Biochemist: The target is a response regulator transcription factor from Paenibacillus: MLSNEYGLSAREIEVLHKLASGLRNQDIAEALFLSEGTVKNYISTIYSKLNVRGRREAIRKARDSGFMDH

The starting binder is a nanobody: QVQLVESGGGLVQAGGSLRLSCAASGSISSNDEMGWYRQAPGKQRELVATIDNNGITDYADSVKGRFTISRDNAKNTVYLQMNSLKPEDTAVYYCRHLQVIRGRLYDYWGQGTQVTVSS

Predicted starting complex, target first:
């Protein structure tokens, strides 16, 4: 389980799920009732916790762990 | 399934206080976040405060210093202590329980409780 192994909070997993679904930061902010700045901060924290450098790598890591259901 | 029961809303004068409660029942994950959101007439729903299973909190700037979120993990209940209430705090307040079980998100909302702050 990716979230438990890397210490992602439930909120961070929610953001990762939206990001992996293809939403842009503004769309994530609207869906989660957050500012875009707050979303960017969550995304930065997620990249740090997953030890990845960007969106594509984060999504791949999530898929490889079975995090994303179709 | 998780069920959420909210209580504690009502009418209060500006400068007053209210305490909201939301009890969660059902299948509860240890990796969760509980929180309060609000929606005023004609406005979008907004985050008020959240607290995770480790006690880490987050607050909207508009309520910092006035509102305090807390949780009782044994009862799976979240509280929102609202002090120094202003007319602009008038809204329907919704409890939310977000949990992760084996990598899947389960997102639950309460029915909402009305808070009205008179000037």

Numbering is sequential along each chain, with no antibody scheme. What does the site look like?

Structural biologist: The structures and binding effects I describe are all computed predictions, not experimental findings. The binder's CDR3 covers a helical patch formed by target Ala10, Ile13, Glu14 and His17. Binder Glu33 and Arg96 form salt bridges with target Arg11 and Glu14, respectively, while framework residues gather around target Phe33 and Leu34. Each step mutates the parent, meaning the best binder so far.

Biochemist: What do R104H and L105D do in CDR3?

Structural biologist: The variant ranks far lower. In the parent, Arg104 rests against target Asp69, and Leu105 against target Ile13, Glu14 and His17. The variant cannot be placed reliably. An aspartate beside target Glu14 may be repelled, but this step does not separate the mutations.

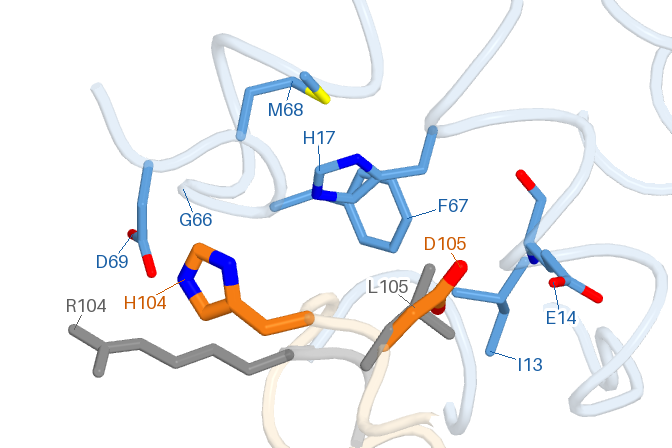
R104H and L105D overlaid on the parent's pose near target Ile13, Glu14, His17 and Asp69, with old side chains gray, new ones orange and target residues blue. Here and below, any dashes link polar atoms that lie close in one sampled model; the discussion ignores those that don't recur across predictions.

Biochemist: And L105Y alone?

Structural biologist: Predicted affinity decreases sharply, and no dependable binding geometry emerges. Tyrosine may be too bulky for the space leucine occupies against the target helix.

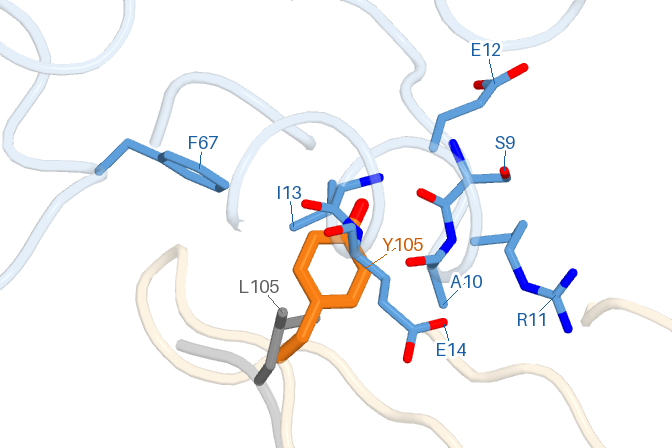
L105Y overlaid on the parent's pose near target Ala10, Ile13 and Glu14.

Biochemist: What about G103N, in the same loop?

Structural biologist: It is superior by the score and becomes the parent. Binder Gly103 only grazes target Met1 and Phe67. Asparagine packs against both, reaches target Leu2 and hydrogen-bonds to its backbone. The amide probably gives the loop an anchor where it had no side chain.

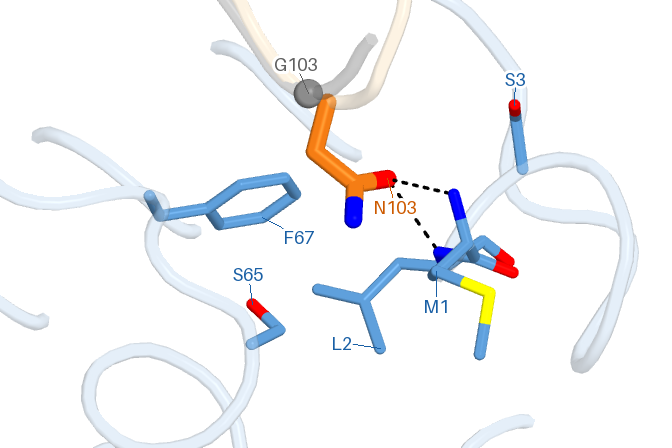
G103N with target Met1, Leu2 and Phe67.

Biochemist: How does L98F fare together with N103V?

Structural biologist: The modelled interaction gets much weaker. The parent's Leu98, also in CDR3, lies against target Ala10 and Glu14, and its Asn103 bonds to the backbone of target Leu2. Phenylalanine adds bulk and valine's side chain cannot hydrogen-bond, so either could contribute, but the variant's placement is too uncertain to tell.

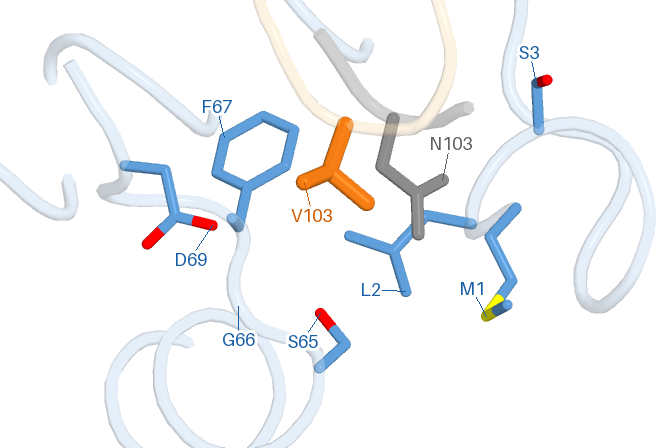
N103V with target Met1, Leu2 and Phe67.

Biochemist: What happens with D32Y in CDR1 and D58N in CDR2?

Structural biologist: Predicted affinity increases, and both mutations are carried forward. Binder position 32 only brushes target Ala10, before and after. Binder Asp58 scarcely reaches target Tyr42, whereas Asn58 hydrogen-bonds to it. That bond may help, as may the removal of negative charge, but neither mutation is tested alone.

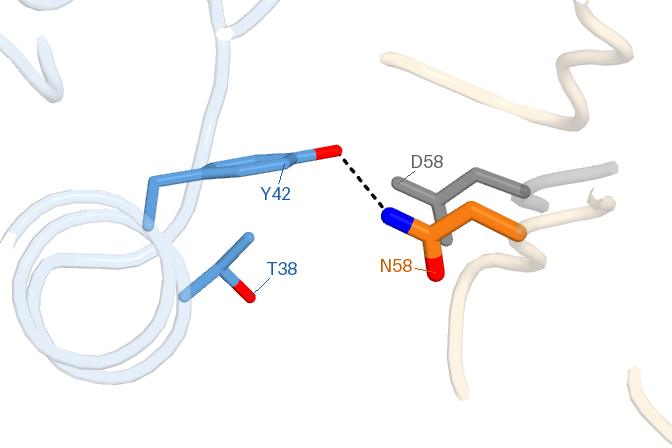
D58N with target Thr38 and Tyr42.

Biochemist: And E33D in CDR1?

Structural biologist: It is far inferior by the score. Binder Glu33 packs against target Arg11 and forms a salt bridge with it. Aspartate instead bonds to that arginine's backbone and lies against target Ala10, while binder Asn31 loses its hydrogen bond to the Ala10 backbone. The charge is the same, but a side chain one carbon shorter apparently cannot deliver it to the same place.

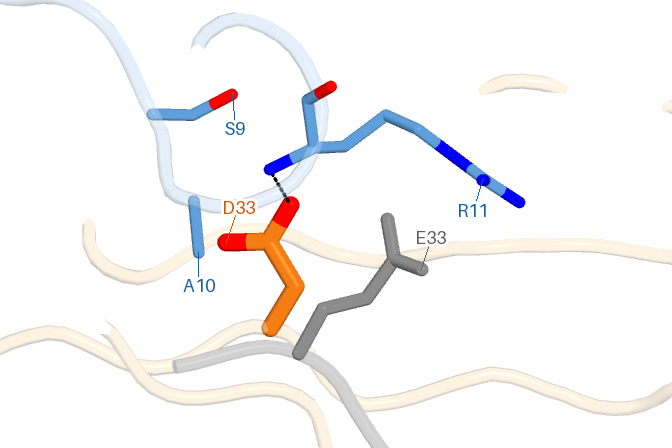
E33D with target Ser9, Ala10 and Arg11.

Biochemist: What does L98K do?

Structural biologist: It brings a large decrease in predicted affinity. Leucine sits against target Ala10 and Glu14, but the variant settles into no trustworthy arrangement. Lysine could in principle pair with that glutamate, yet it lacks leucine's branched hydrocarbon surface and may put positive charge too near target Arg11.

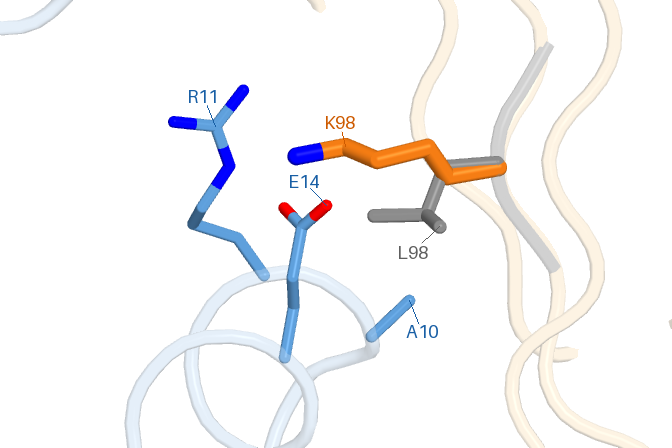
L98K overlaid on the parent's pose near target Ala10, Arg11 and Glu14.

Biochemist: How about E33Q with R102V?

Structural biologist: That variant ranks much lower, and its position on the target is unresolved. The parent's Arg102, in CDR3, hardly meets target Met1, whereas its Glu33 pairs with target Arg11. Neutral glutamine cannot form that salt bridge, a plausible cost, though this step alone cannot assign the blame.

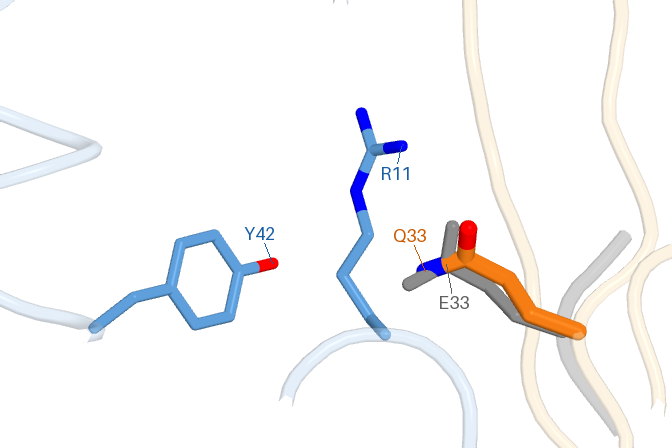
E33Q with target Arg11 and Tyr42.

Biochemist: What comes of L98Q?

Structural biologist: The modelled interaction again gets far weaker, with no reliable placement from which to read new contacts. Glutamine is uncharged and close to leucine in size, which suggests that the spot beside target Ala10 and Glu14 needs a nonpolar side chain.

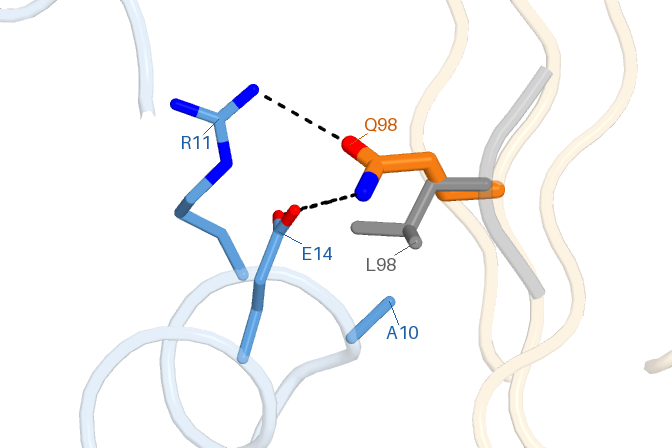
L98Q with target Ala10, Arg11 and Glu14.

Biochemist: And R102V by itself?

Structural biologist: The ranking is essentially unchanged, so the parent stays. Arginine's marginal contact with target Met1 goes, and valine finds no lasting partner. This points to E33Q as the main problem in the earlier pair.

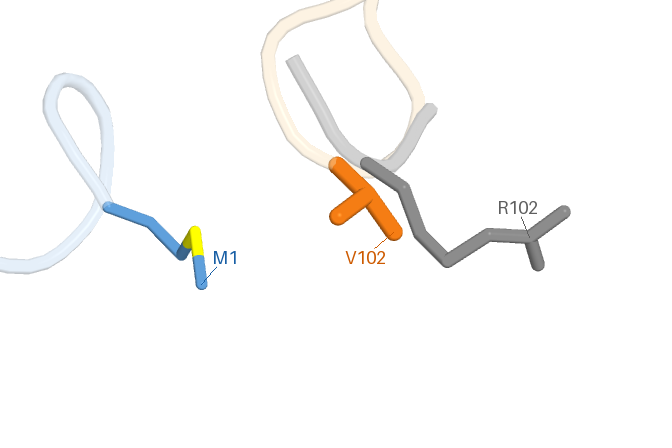
R102V with target Met1.

Biochemist: What does L105P do?

Structural biologist: It ranks higher and becomes the parent. Proline keeps leucine's contacts with target Glu14 and His17 but gives up Ile13. Elsewhere, binder Leu98, Arg102 and Asn103 gain packing against target Arg11, Met1 and Leu2, respectively. Proline's ring restricts the backbone, so it may hold CDR3 in a shape that seats its neighbours better. It also stays compact and nonpolar, unlike aspartate or tyrosine.

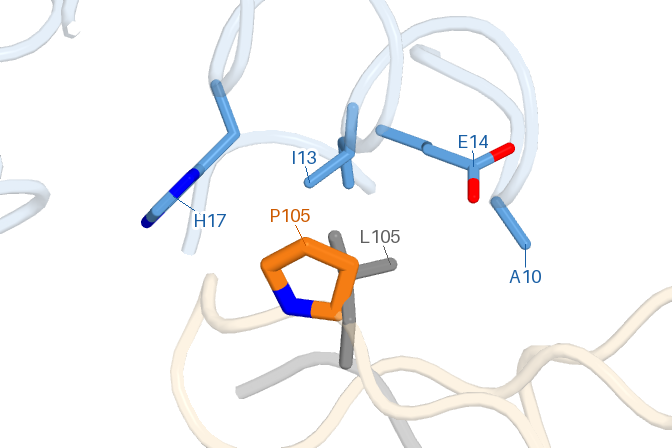
L105P with target Ile13, Glu14 and His17.

Biochemist: How do N31G in CDR1 and R96S in CDR3 fare?

Structural biologist: Together they are far inferior by the score. Binder Asn31 packs against target Ala10 and bonds to its backbone, whereas glycine only skims it. Binder Ser96 has no consistent contact, so the salt bridge to target Glu14 is gone, and binder Arg102 also comes away from target Met1. Two polar anchors vanish at once, and either loss could matter.

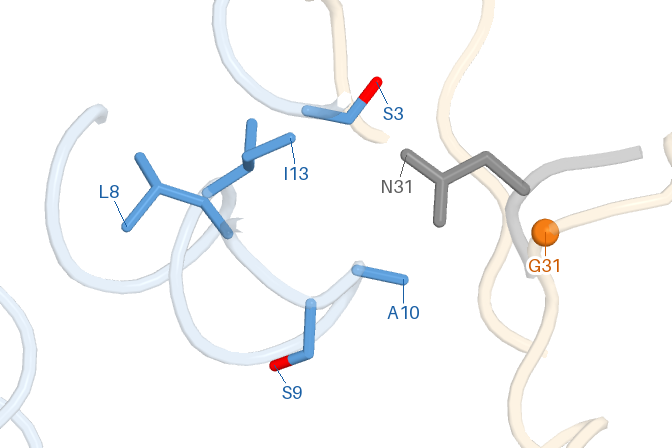
N31G with target Ser9, Ala10 and Ile13.

Biochemist: And N31H with Y32V?

Structural biologist: Predicted affinity stays about level, and neither mutation is kept. Binder His31 retains asparagine's contacts with target Ala10, and adds packing against target Ser9 and hydrogen bonds to Ser3 and the Leu8 backbone. Binder Val32, like tyrosine, only grazes Ala10, while binder Arg102 loses its packing with target Met1. The contacts do not explain why the extra bonds bring no gain.

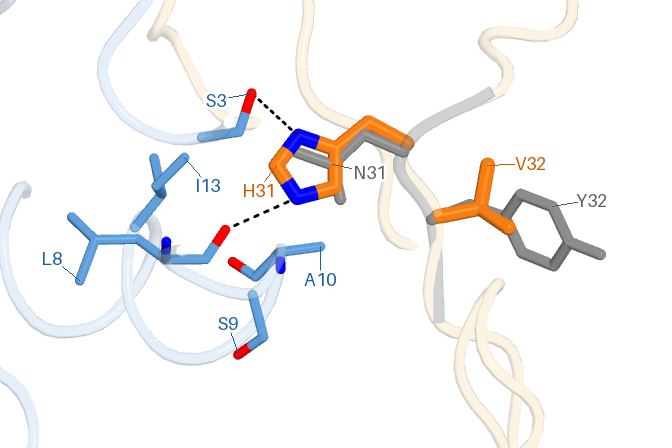
N31H and Y32V with target Ser3, Leu8, Ser9 and Ala10.

Biochemist: What about L98F paired with N103L?

Structural biologist: The result ranks far lower. In the parent, Leu98 now meets target Ala10, Arg11 and Glu14, and Asn103 bonds to the backbones of target Leu2 and Ser65. Leucine at 103 resembles asparagine in shape but has no amide for such bonds. With no credible placement and two mutations, the cause remains open.

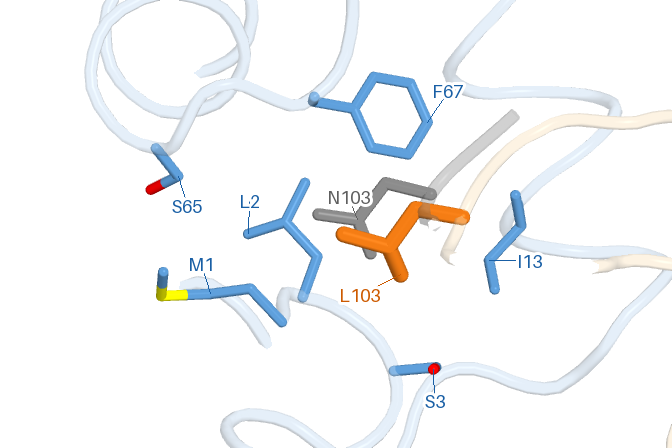
N103L with target Met1, Leu2, Ser65 and Phe67.

Biochemist: And L98F alone?

Structural biologist: Predicted affinity decreases steeply. Phenylalanine still touches target Ala10 and Glu14 but loses Arg11, and binder Pro105 no longer packs against Glu14. The larger ring probably displaces the loop. L98F could therefore account for both pairs that contain it, leaving the effects of valine and leucine at 103 unknown.

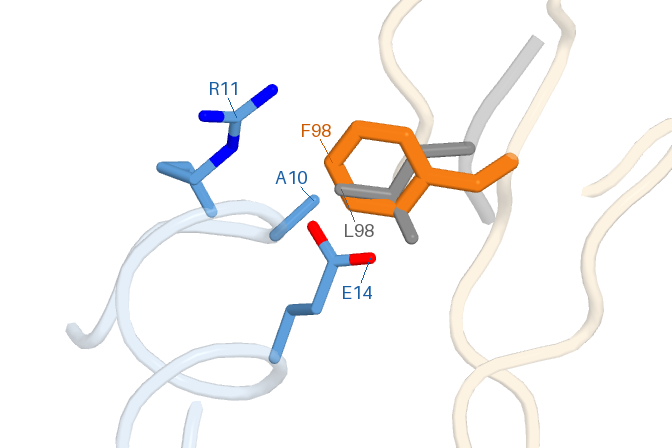
L98F with target Ala10, Arg11 and Glu14.

Biochemist: What happens with L98I and N103S?

Structural biologist: The modelled interaction gets weaker. Binder Ile98 keeps only target Glu14, losing Ala10 and Arg11. Binder Ser103 keeps only target Phe67, without the backbone bonds. Binder Asn31 gains a bond to target Ser3, while binder Arg102 slips off target Met1. Isoleucine's different branching and serine's shorter reach may both cost something, but they are not separated here.

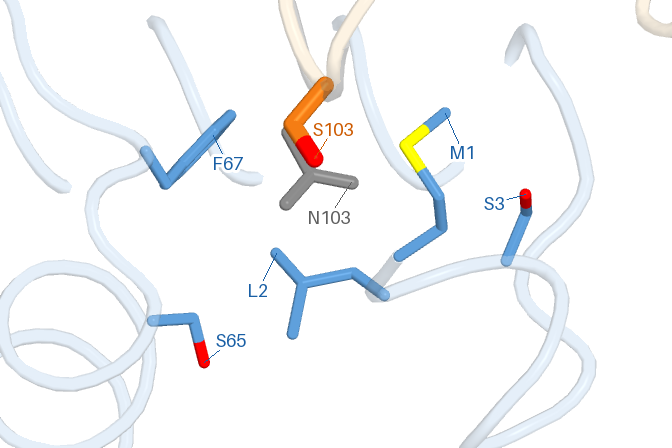
N103S with target Met1, Leu2, Ser65 and Phe67.

Biochemist: How does R102S compare?

Structural biologist: It is about equal by the score, so the parent is retained. Arginine lies against target Met1, while serine makes no persistent contact. As with valine, that contact appears dispensable.

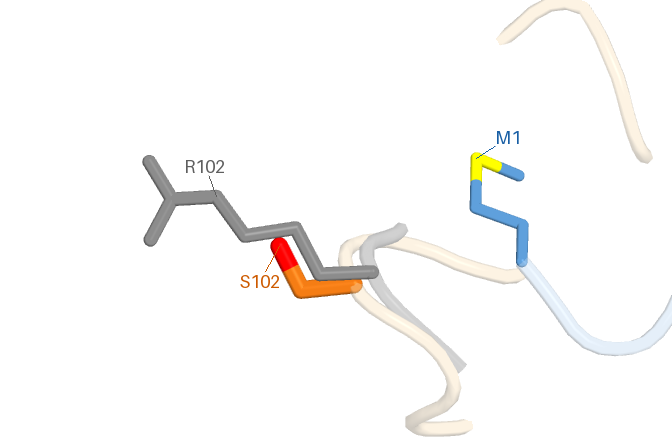
R102S with target Met1.

Biochemist: And R96N?

Structural biologist: It ranks lower. Binder Arg96 pairs with target Glu14 despite sitting near the like charge of target Arg11. Asparagine only brushes Arg11, and binder Arg102 loses its packing against target Met1. The salt bridge seems to be worth more than any relief from repulsion.

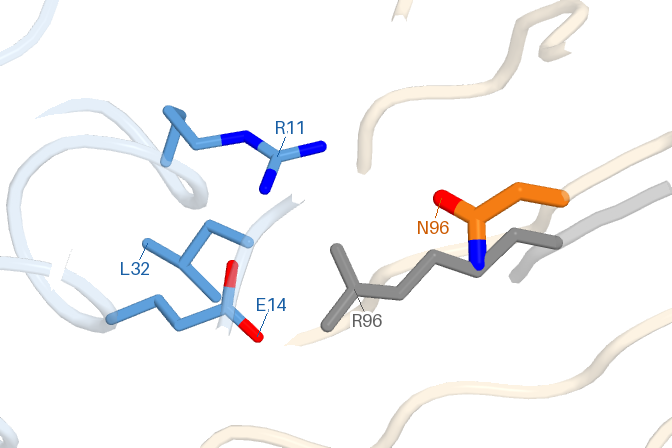
R96N with target Arg11, Glu14 and Leu32.

Biochemist: Which design is best overall?

Structural biologist: The one carrying D32Y, D58N, G103N and L105P. It ranks far higher than the start, and its interface is predicted with confidence. Its sequence is: QVQLVESGGGLVQAGGSLRLSCAASGSISSNYEMGWYRQAPGKQRELVATIDNNGITNYADSVKGRFTISRDNAKNTVYLQMNSLKPEDTAVYYCRHLQVIRNRPYDYWGQGTQVTVSS

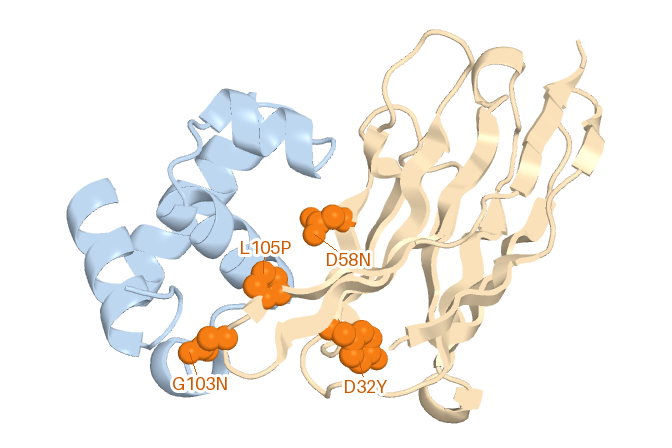
The final complex, with the target pale blue, the binder pale orange and the side chains that differ from the start as orange spheres.

Biochemist: So what does this target want from a binder?

Structural biologist: The predictions favor two salt bridges, binder Glu33 to target Arg11 and binder Arg96 to target Glu14, with leucine at binder position 98 packed against the same helix. They favor proline at 105, against target Glu14 and His17, and asparagine at 103, bonding to the backbones of target Leu2 and Ser65. Tyr32 and Asn58 are favored as a pair, though the Asn58 bond is not among the final interface's contacts. Binder framework residues Tyr37, Arg45, Leu47 and Trp109 cover target Phe33 and Leu34, but no step tests them.

Binder position 102 tolerates valine or serine, and 31 accepts histidine alongside Val32. The predictions disfavor shortening or neutralizing Glu33, removing the charge at 96, putting an aromatic, polar or charged side chain at 98, and placing tyrosine, or probably aspartate, at 105.